Tuning a nanobody against a GNAT acetyltransferase

Let us begin with an arginine. Long, flexible and positively charged, it sits in a loop just ahead of a glycine-rich stretch of our target, an acetyltransferase (GNAT) domain protein from the Terrabacteria group.

Here is the target sequence: MDYQEFGPERALEAIEIYGRNGWQDYLSQRDLIGRALDASLYTLGAFDGGRLAGFVRCVGDGTFVVLVQDLIVDPSYWRQGIGGTLLAHASQRFSQVPHFLLLTDEADGRANAFYQAMGMVTNDHGWDVAAYFRPRGRLLGA

Our binder is a nanobody, and it starts as: QVQLVESGGGLVQPGRSLRLSCAASGYTIKGNVMAWYRQAPGKQRELVASIVTEGLTFYADSVKGRFTISRDNGKNTVYLQMNSLKPEDTAVYYCNVVFDDYWGQGTQVTVSS

Folding the sequences together gives this model.
């Protein structure tokens, strides 16, 4: 498995992976995915002989804030350590950034256990911050 | 077939040390987040320590400064060095591949005078 950064030139492959994972909110706006990839800070792909098996997509300034927006693996490649490796790469790449964060479904016990094992905490662990959202729906990708 | 096999548990007096090992087969631990969990009788399973990279490790507050997680990628094995053991550390200790949710069978650690 080769880990390499990529951009909008692989938008069609990214669209297929979103689709195979049932991420319908991304599919309903597939014409914007190339723009999102182009504007992303860091998009690391896992490649199996040139085939995109999964990716992590981070946004932010890379200095003070990084948000992990997507962590996704093609279902045919699940349970082979690819997702864990992708996130470990992103965490190491931005290890000095004070705000390294993500949003995930509170009910997803496996995802939450993984992020806690990565040393991440929810905002109630002495951060004394509130998160505010405009009520325009949820787009969770981590 | 993925297997995680824990060893090194036992009965020890308070203040002593134990080293747990977790040998993985059918799964490469290099580059993956590995963790140790424990479960005491009547309690929920809790995270004890995790290793993301050799220089990036995390610990529960109750074990910080006493326990050290490490791994040997050449032996495909994760370790938990447990120093200054307390009765409160008594539990079954489980090795875990966090993202892919593979678990070992557990090894019993009992700290009693």
């Amino acid at each position: 498995m080769d880990y390499q950064e990529f951009g909008p030139e692989r938008a069609l492959e990214a669209i297929e992976i979103y689709g195979r994972n049932g991420w319908q909110d991304y599919l309903s706006q597939r014409d914007l995915i190339g723009r999102a990839l182009d504007a992303s800070l860091y998009t690391l792909g896992a490649f199996d002989g040139g085939r995109l098996a999964g990716f992590v997509r981070c946004v932010g300034d890379g200095t003070f804030v990084v948000l992990v927006q997507d962590l996704i693996v093609d279902p045919s490649y699940w349970r082979q350590g690819i997702g864990g490796t992708l996130l470990a790469h992103a965490s190491q790449r931005f290890s000095q950034v004070p705000h390294f964060l993500l949003l995930t479904d509170e009910a997803d016990g496996r995802a939450n256990a993984f992020y806690q094992a990565m040393g991440m905490v929810t905002n109630d662990h002495g951060w004394d911050v509130a998160a505010y959202f405009r009520p325009r729906g949820r787009l969770l990708g981590a | 077939q993925v297997q995680l096999v824990e060893s090194g548990g036992g009965l020890v007096q308070p203040g002593r040390s134990l080293r747990l090992s977790c040998a993985a087969s059918g799964y490469t631990i290099k580059g993956n987040v590995m963790a140790w969990y424990r479960q005491a009788p009547g309690k929920q399973r809790e995270l004890v320590a995790s290793i993301v990279t050799e220089g990036l490790t995390f610990y529960a507050d109750s074990v910080k400064g006493r326990f050290t997680i490490s791994r040997d990628n050449g032996k495909n094995t994760v370790y938990l060095q447990m120093n200054s053991l307390k009765p409160e550390d008594t539990a079954v200790y489980y090795c875990n591949v966090v993202f892919d949710d593979y678990w070992g069978q557990g090894t019993q650690v009992t700290v009693s005078s």

Numbering runs sequentially along each chain, with no antibody scheme. Our arginine is the target's R79, followed in its loop by Q80 and G81. The site continues along a helical stretch bearing G84, T85, A88 and Q92, and another bearing R110, F114, A117 and M118, with G119 in the loop beyond.

Structures and outcomes here are all computed, so every verdict rests on a prediction and none on an experiment. Each round alters the running best, and only improvements are carried forward. The starting design cannot be placed reliably on the target, so we cannot say what its residues touch.

Round one makes the substitution F58L in the binder's CDR2, trading an aromatic ring for a smaller, branched side chain. It is predicted to be deleterious. The ring may matter, but we have no dependable contacts to show why.

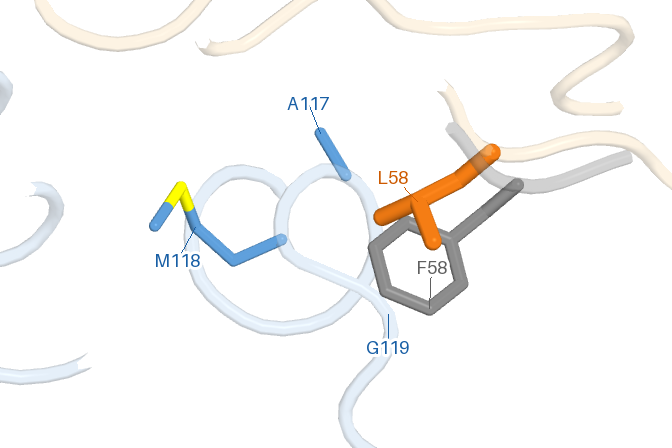
F58L near target A117, M118 and G119, with the old side chain gray, the new one orange and target residues blue. These views use one predicted model apiece and draw its polar contacts as dashes; a bond that most other predictions lack is treated as absent in the text.

Round two pairs T53S, which removes a methyl group in CDR2, with D100L, which replaces an acid in CDR3 with a hydrocarbon. The modelled interaction gets weaker. The placement stays uncertain, and we cannot separate the two substitutions.

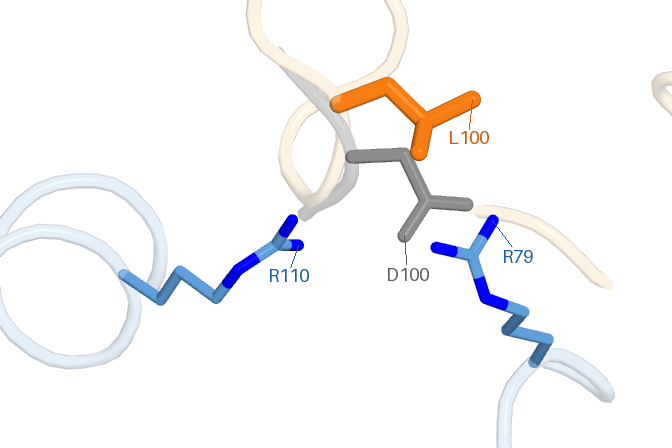
D100L with target R79 and R110, the old binder overlaid on the new pose.

In round three, G31D adds a negative charge to CDR1 while D100N removes one from CDR3. The pair is predicted to be deleterious, again without a trustworthy structure to interpret.

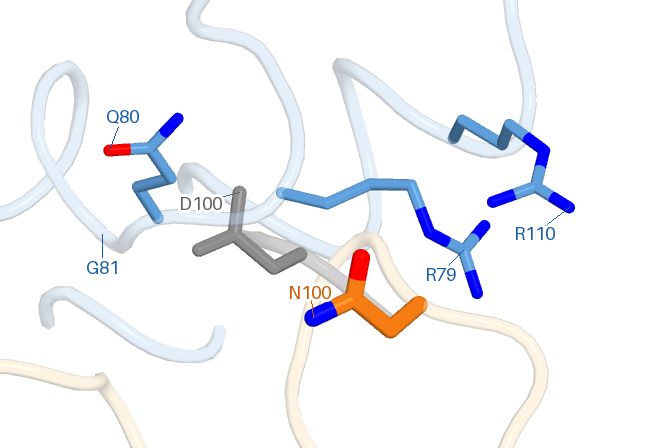
D100N with target R79, Q80, G81 and R110.

Round four puts a small amide in CDR2 with F58N and enlarges a CDR3 side chain with V98I. The result is a weaker modelled interaction. Losing the ring would fit round one, though the isoleucine could also be responsible.

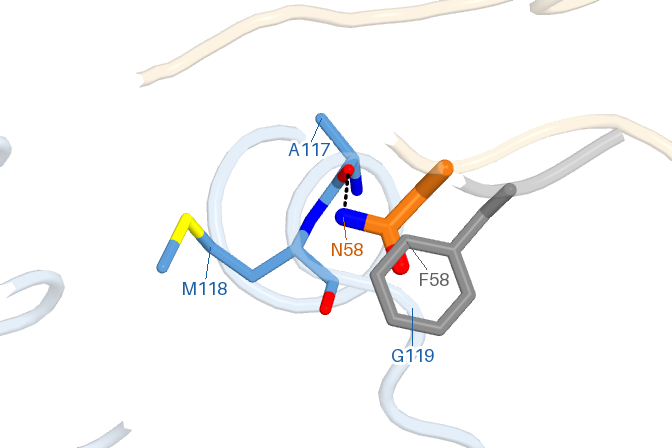
F58N beside target A117, M118 and G119.

Round five tries S50R, replacing a small CDR2 hydroxyl with a long, positive side chain. This is predicted to be deleterious. No reliable contacts explain it, and the starting design remains the running best.

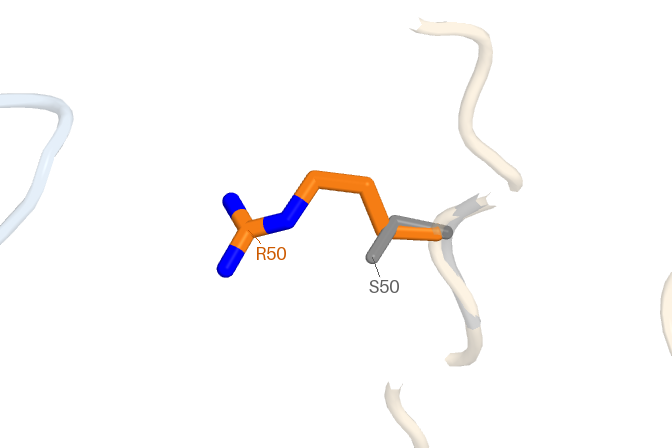
S50R, with the old binder overlaid on the new pose.

Round six turns a CDR3 aromatic into an acid with F99E. The modelled interaction gets stronger, and we keep the substitution. The nanobody now has a well-defined placement, in which E99 lies against target F114 and uses its own backbone to hydrogen-bond to target R110. Glutamate plausibly suits this spot because its carbon stem can rest on a ring while its tip tolerates polar surroundings.

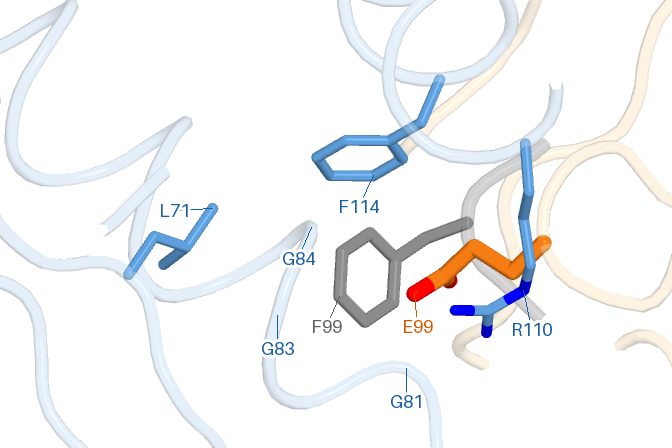
F99E among target L71, G81, G83, G84, R110 and F114.

Round seven combines V33I in CDR1 with S50L. In the running best, V33 rests against target F114, while S50 touches target A117 and hydrogen-bonds to its backbone. The pair is predicted to be strongly deleterious, and the defined placement is lost. Both side chains grow and leucine has no hydroxyl, so crowding or a missing hydrogen bond could be responsible.

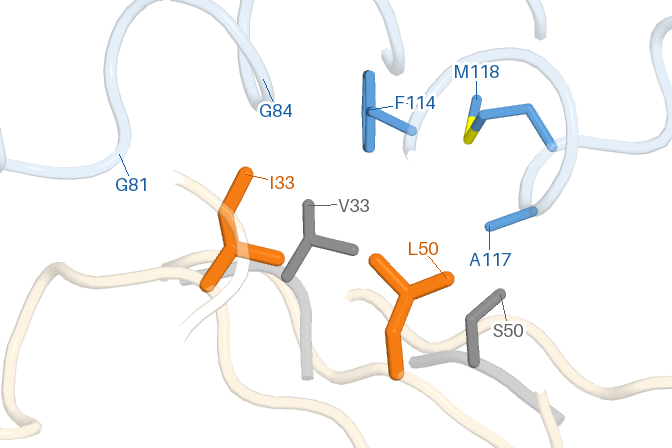
V33I and S50L with target G81, G84, F114, A117 and M118.

Round eight makes E54P, at a CDR2 position with no consistent target contact at this stage. It is predicted to be neutral, so E54 stays. Proline finds no lasting partner either, which probably explains the indifference.

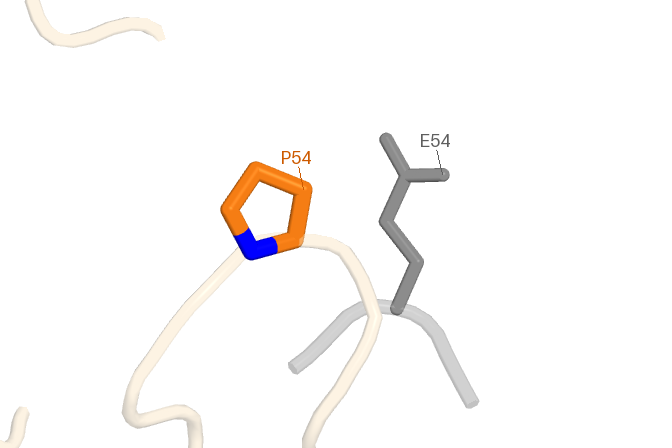
E54P, with no target residue near enough to draw.

Round nine tests S50F alone, putting a ring in place of the serine that bonds to the backbone of target A117. The modelled interaction gets much weaker, and the binder no longer settles on the site. The likely reading is that this position lies too close to the target's main chain to hold a ring.

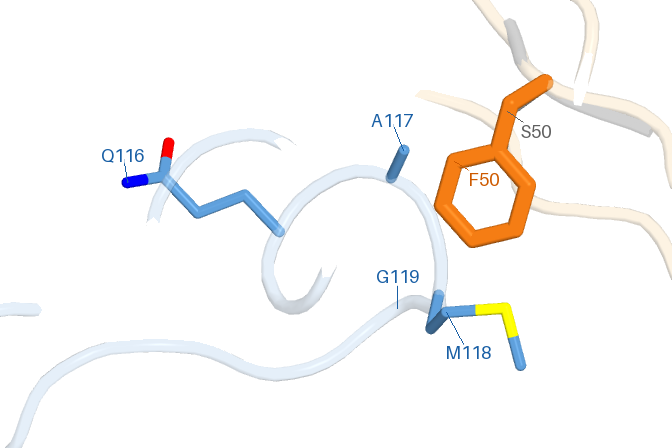
S50F overlaid on the earlier pose, with target Q116, A117, M118 and G119.

Round ten brings N32K in CDR1 and Y102D in CDR3. N32 only grazes target R79, Q80 and G81, while Y102 hydrogen-bonds to R79. Together they are predicted to be beneficial, and both join the running best. K32 now hydrogen-bonds to the backbone of R79, and D102 forms a salt bridge with its side chain. Elsewhere, binder E99 gains a hydrogen bond to the backbone of target G84 and binder D101 meets target R110, while binder L56 loses its contact with target A88. Holding the arginine by both backbone and charge seems a good explanation, but neither substitution can claim the credit alone.

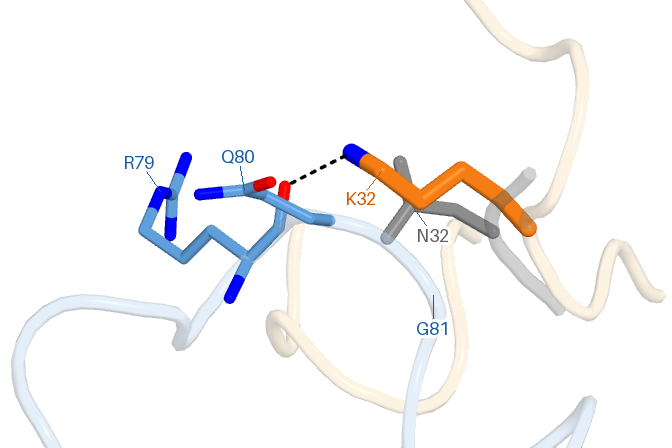
N32K beside target R79, Q80 and G81.

Round eleven makes G31Y, where the CDR1 glycine lightly brushes target Q80, G81 and T85. The modelled interaction gets weaker. Tyrosine merely skims Q80 and G81, and binder D101 comes away from target R110. The added bulk apparently disturbs the fit without making useful contact of its own.

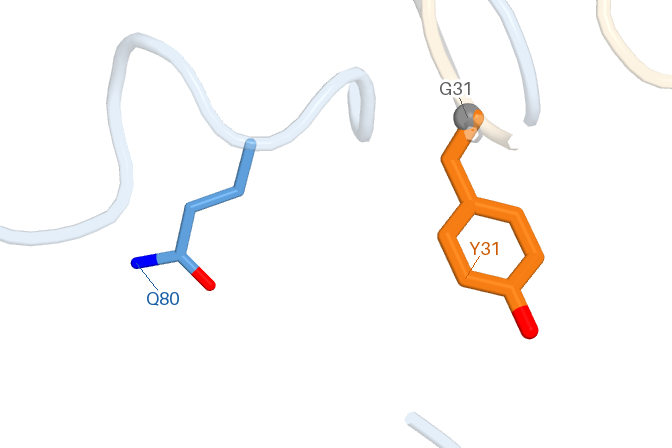
G31Y next to target Q80.

Round twelve combines E54Y and E99D. In the current running best, E54 hydrogen-bonds to target H89, while E99 lies against target G81 and F114 and bonds to the G84 backbone. This pair is predicted to be strongly deleterious, leaving no reliable placement. Aspartate may be too short to reach G84, but the tyrosine could also be to blame.

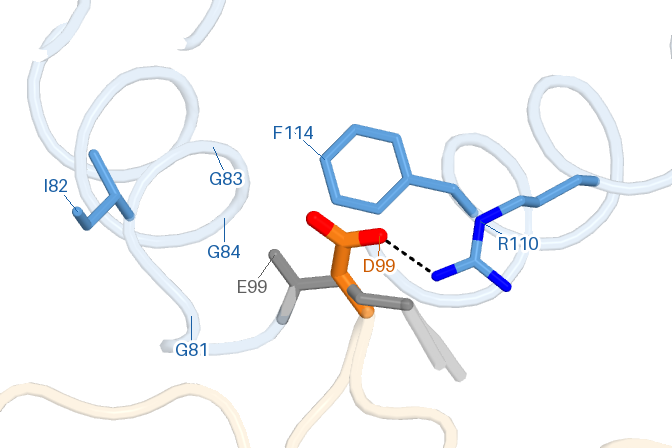
E99D among target G81, I82, G83, G84, R110 and F114.

In round thirteen, S50D puts a carboxylate where serine meets the backbone of target A117. The modelled interaction becomes far weaker, and the placement turns uncertain. Even this modest enlargement may be too much, and aspartate normally cannot donate a hydrogen bond as serine can.

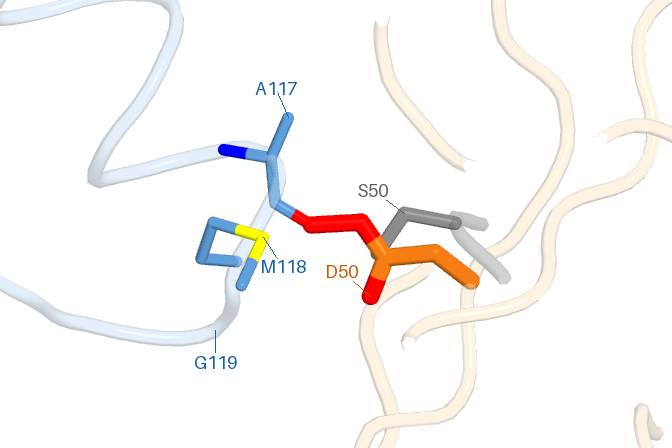
S50D beside target A117, M118 and G119.

Round fourteen makes E54D, shortening the acid that hydrogen-bonds to target H89. It is predicted to be deleterious. D54 loses that bond and only brushes target A88. Since the charge is unchanged, reach is probably what counts. The neutral proline of round eight is consistent with this, because that design had no steady bond here to lose.

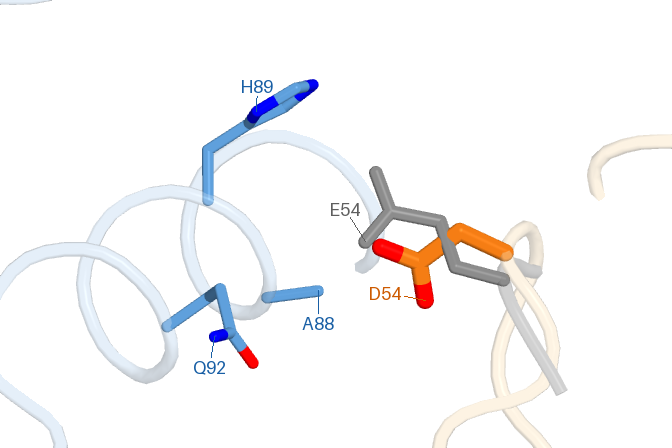
E54D with target A88, H89 and Q92.

Round fifteen lengthens an acid with D100E, at a CDR3 position resting against target R79. The modelled interaction gets much weaker. E100 keeps that contact and even forms a salt bridge with R79, and binder L56 returns to target A88. But binder D102 loses its own bridge to R79, E99 its bond to target G84, and D101 its contact with target R110. The longer acid seems to compete for the arginine and pull CDR3 out of register, so an attractive new contact costs more than it brings.

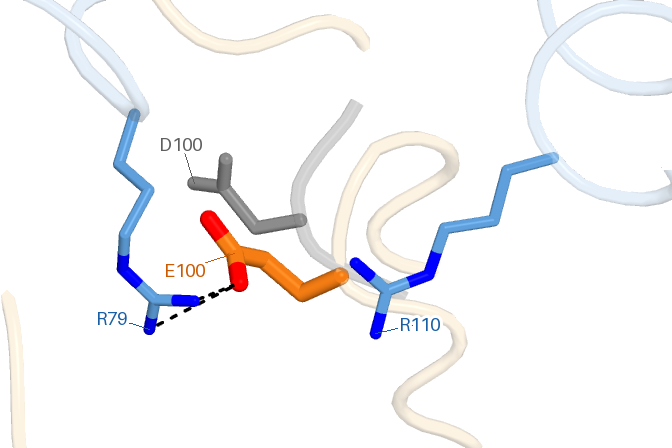
D100E with target R79 and R110.

Round sixteen joins S50Q and F58M in CDR2. The serine bonds to the backbone of target A117, and the phenylalanine lies over target M118 and G119. The combination is predicted to be strongly deleterious, and the binder cannot be placed with confidence. Crowding at position 50 and loss of the ring both fit earlier rounds, and we cannot apportion the damage.

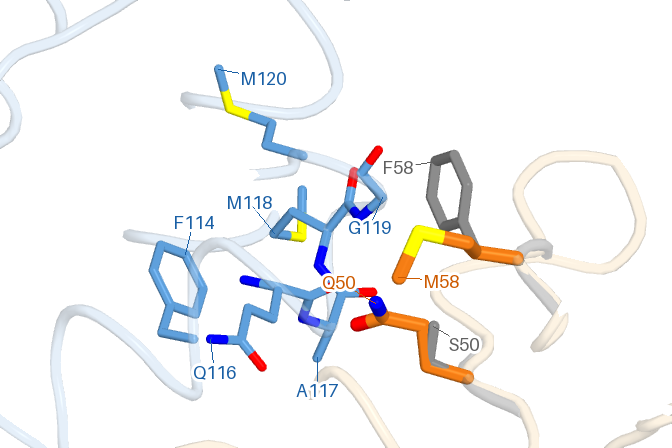
S50Q and F58M overlaid on the earlier pose, with target residues including F114, A117, M118 and G119.

Round seventeen tries L56M, at a CDR2 leucine with no persistent target contact in the running best. The modelled interaction gets stronger, and methionine is carried forward. M56 settles against target A88 and Q92, which lie a helical turn apart. Its longer, unbranched chain probably reaches a surface that leucine meets only in some designs.

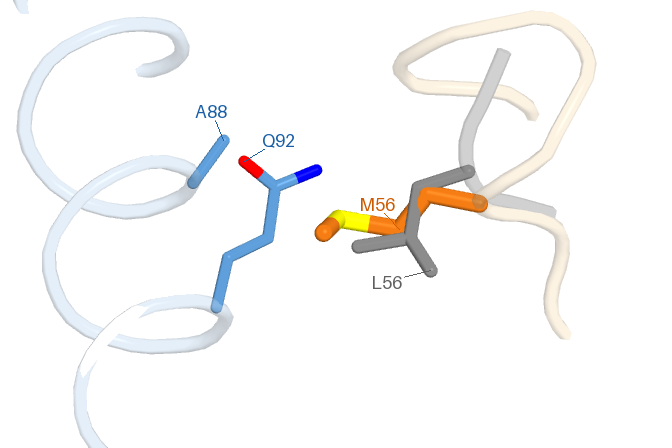
L56M beside target A88 and Q92.

Round eighteen pairs G31N in CDR1 with T57K in CDR2. The glycine just grazes target G81 and T85, and the threonine has no regular partner. The pair is predicted to be beneficial, and both are kept. N31 only brushes target Q80, G81 and T85, and K57 makes no lasting contact, so the contacts do not explain the gain or tell us which substitution supplies it.

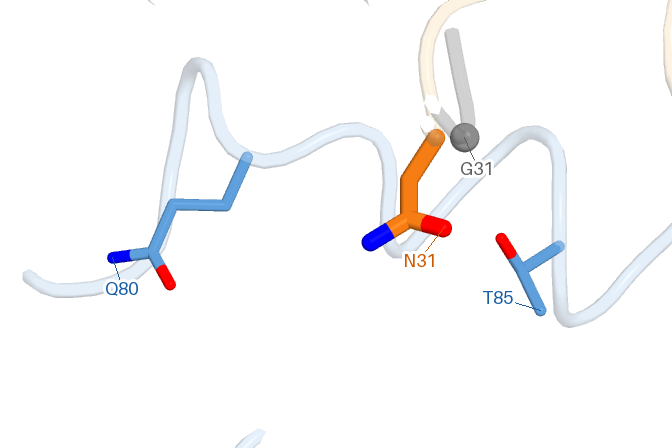
G31N with target Q80 and T85.

That gives us the best design overall, carrying G31N, N32K, L56M, T57K, F99E and Y102D. Its modelled interaction is far stronger than that of the starting design, and its interface is predicted with confidence.

Its sequence is: QVQLVESGGGLVQPGRSLRLSCAASGYTIKNKVMAWYRQAPGKQRELVASIVTEGMKFYADSVKGRFTISRDNGKNTVYLQMNSLKPEDTAVYYCNVVEDDDWGQGTQVTVSS

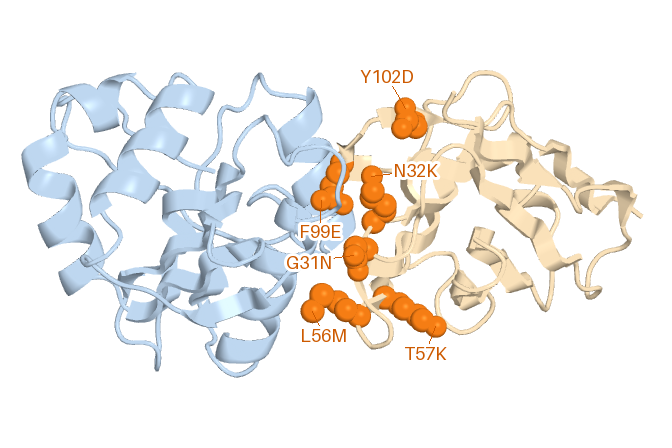
The whole final complex, with the target pale blue, the binder pale orange and side chains that differ from the start as orange spheres.

So what does this target want from a binder? Around its R79, the predictions favor a lysine at binder position 32 to reach the backbone, together with an aspartate at 102 to pair with the charge. They favor an acidic CDR3 with particular side-chain lengths: glutamate at 99, lying against target G81 and F114 and bonding to the G84 backbone, and the shorter aspartate at 100, with D101 resting on target R110.

Along the target's F114, A117 and M118, the favored design offers a close, largely nonpolar surface made of binder V33, V52 and V98, whose separate contributions are untested. With them go an aromatic ring at 58 and a small serine at 50 that bonds to the target backbone. Toward the target's A88, H89 and Q92, the predictions favor reach, supplied by methionine at 56 and glutamate at 54.

They argue against anything larger than serine at 50, giving up the ring at 58, a bulky aromatic at 31 and a shortened acid at 54. They also disfavor a longer acid at 100, where a new salt bridge to the arginine comes at the expense of the contacts around it.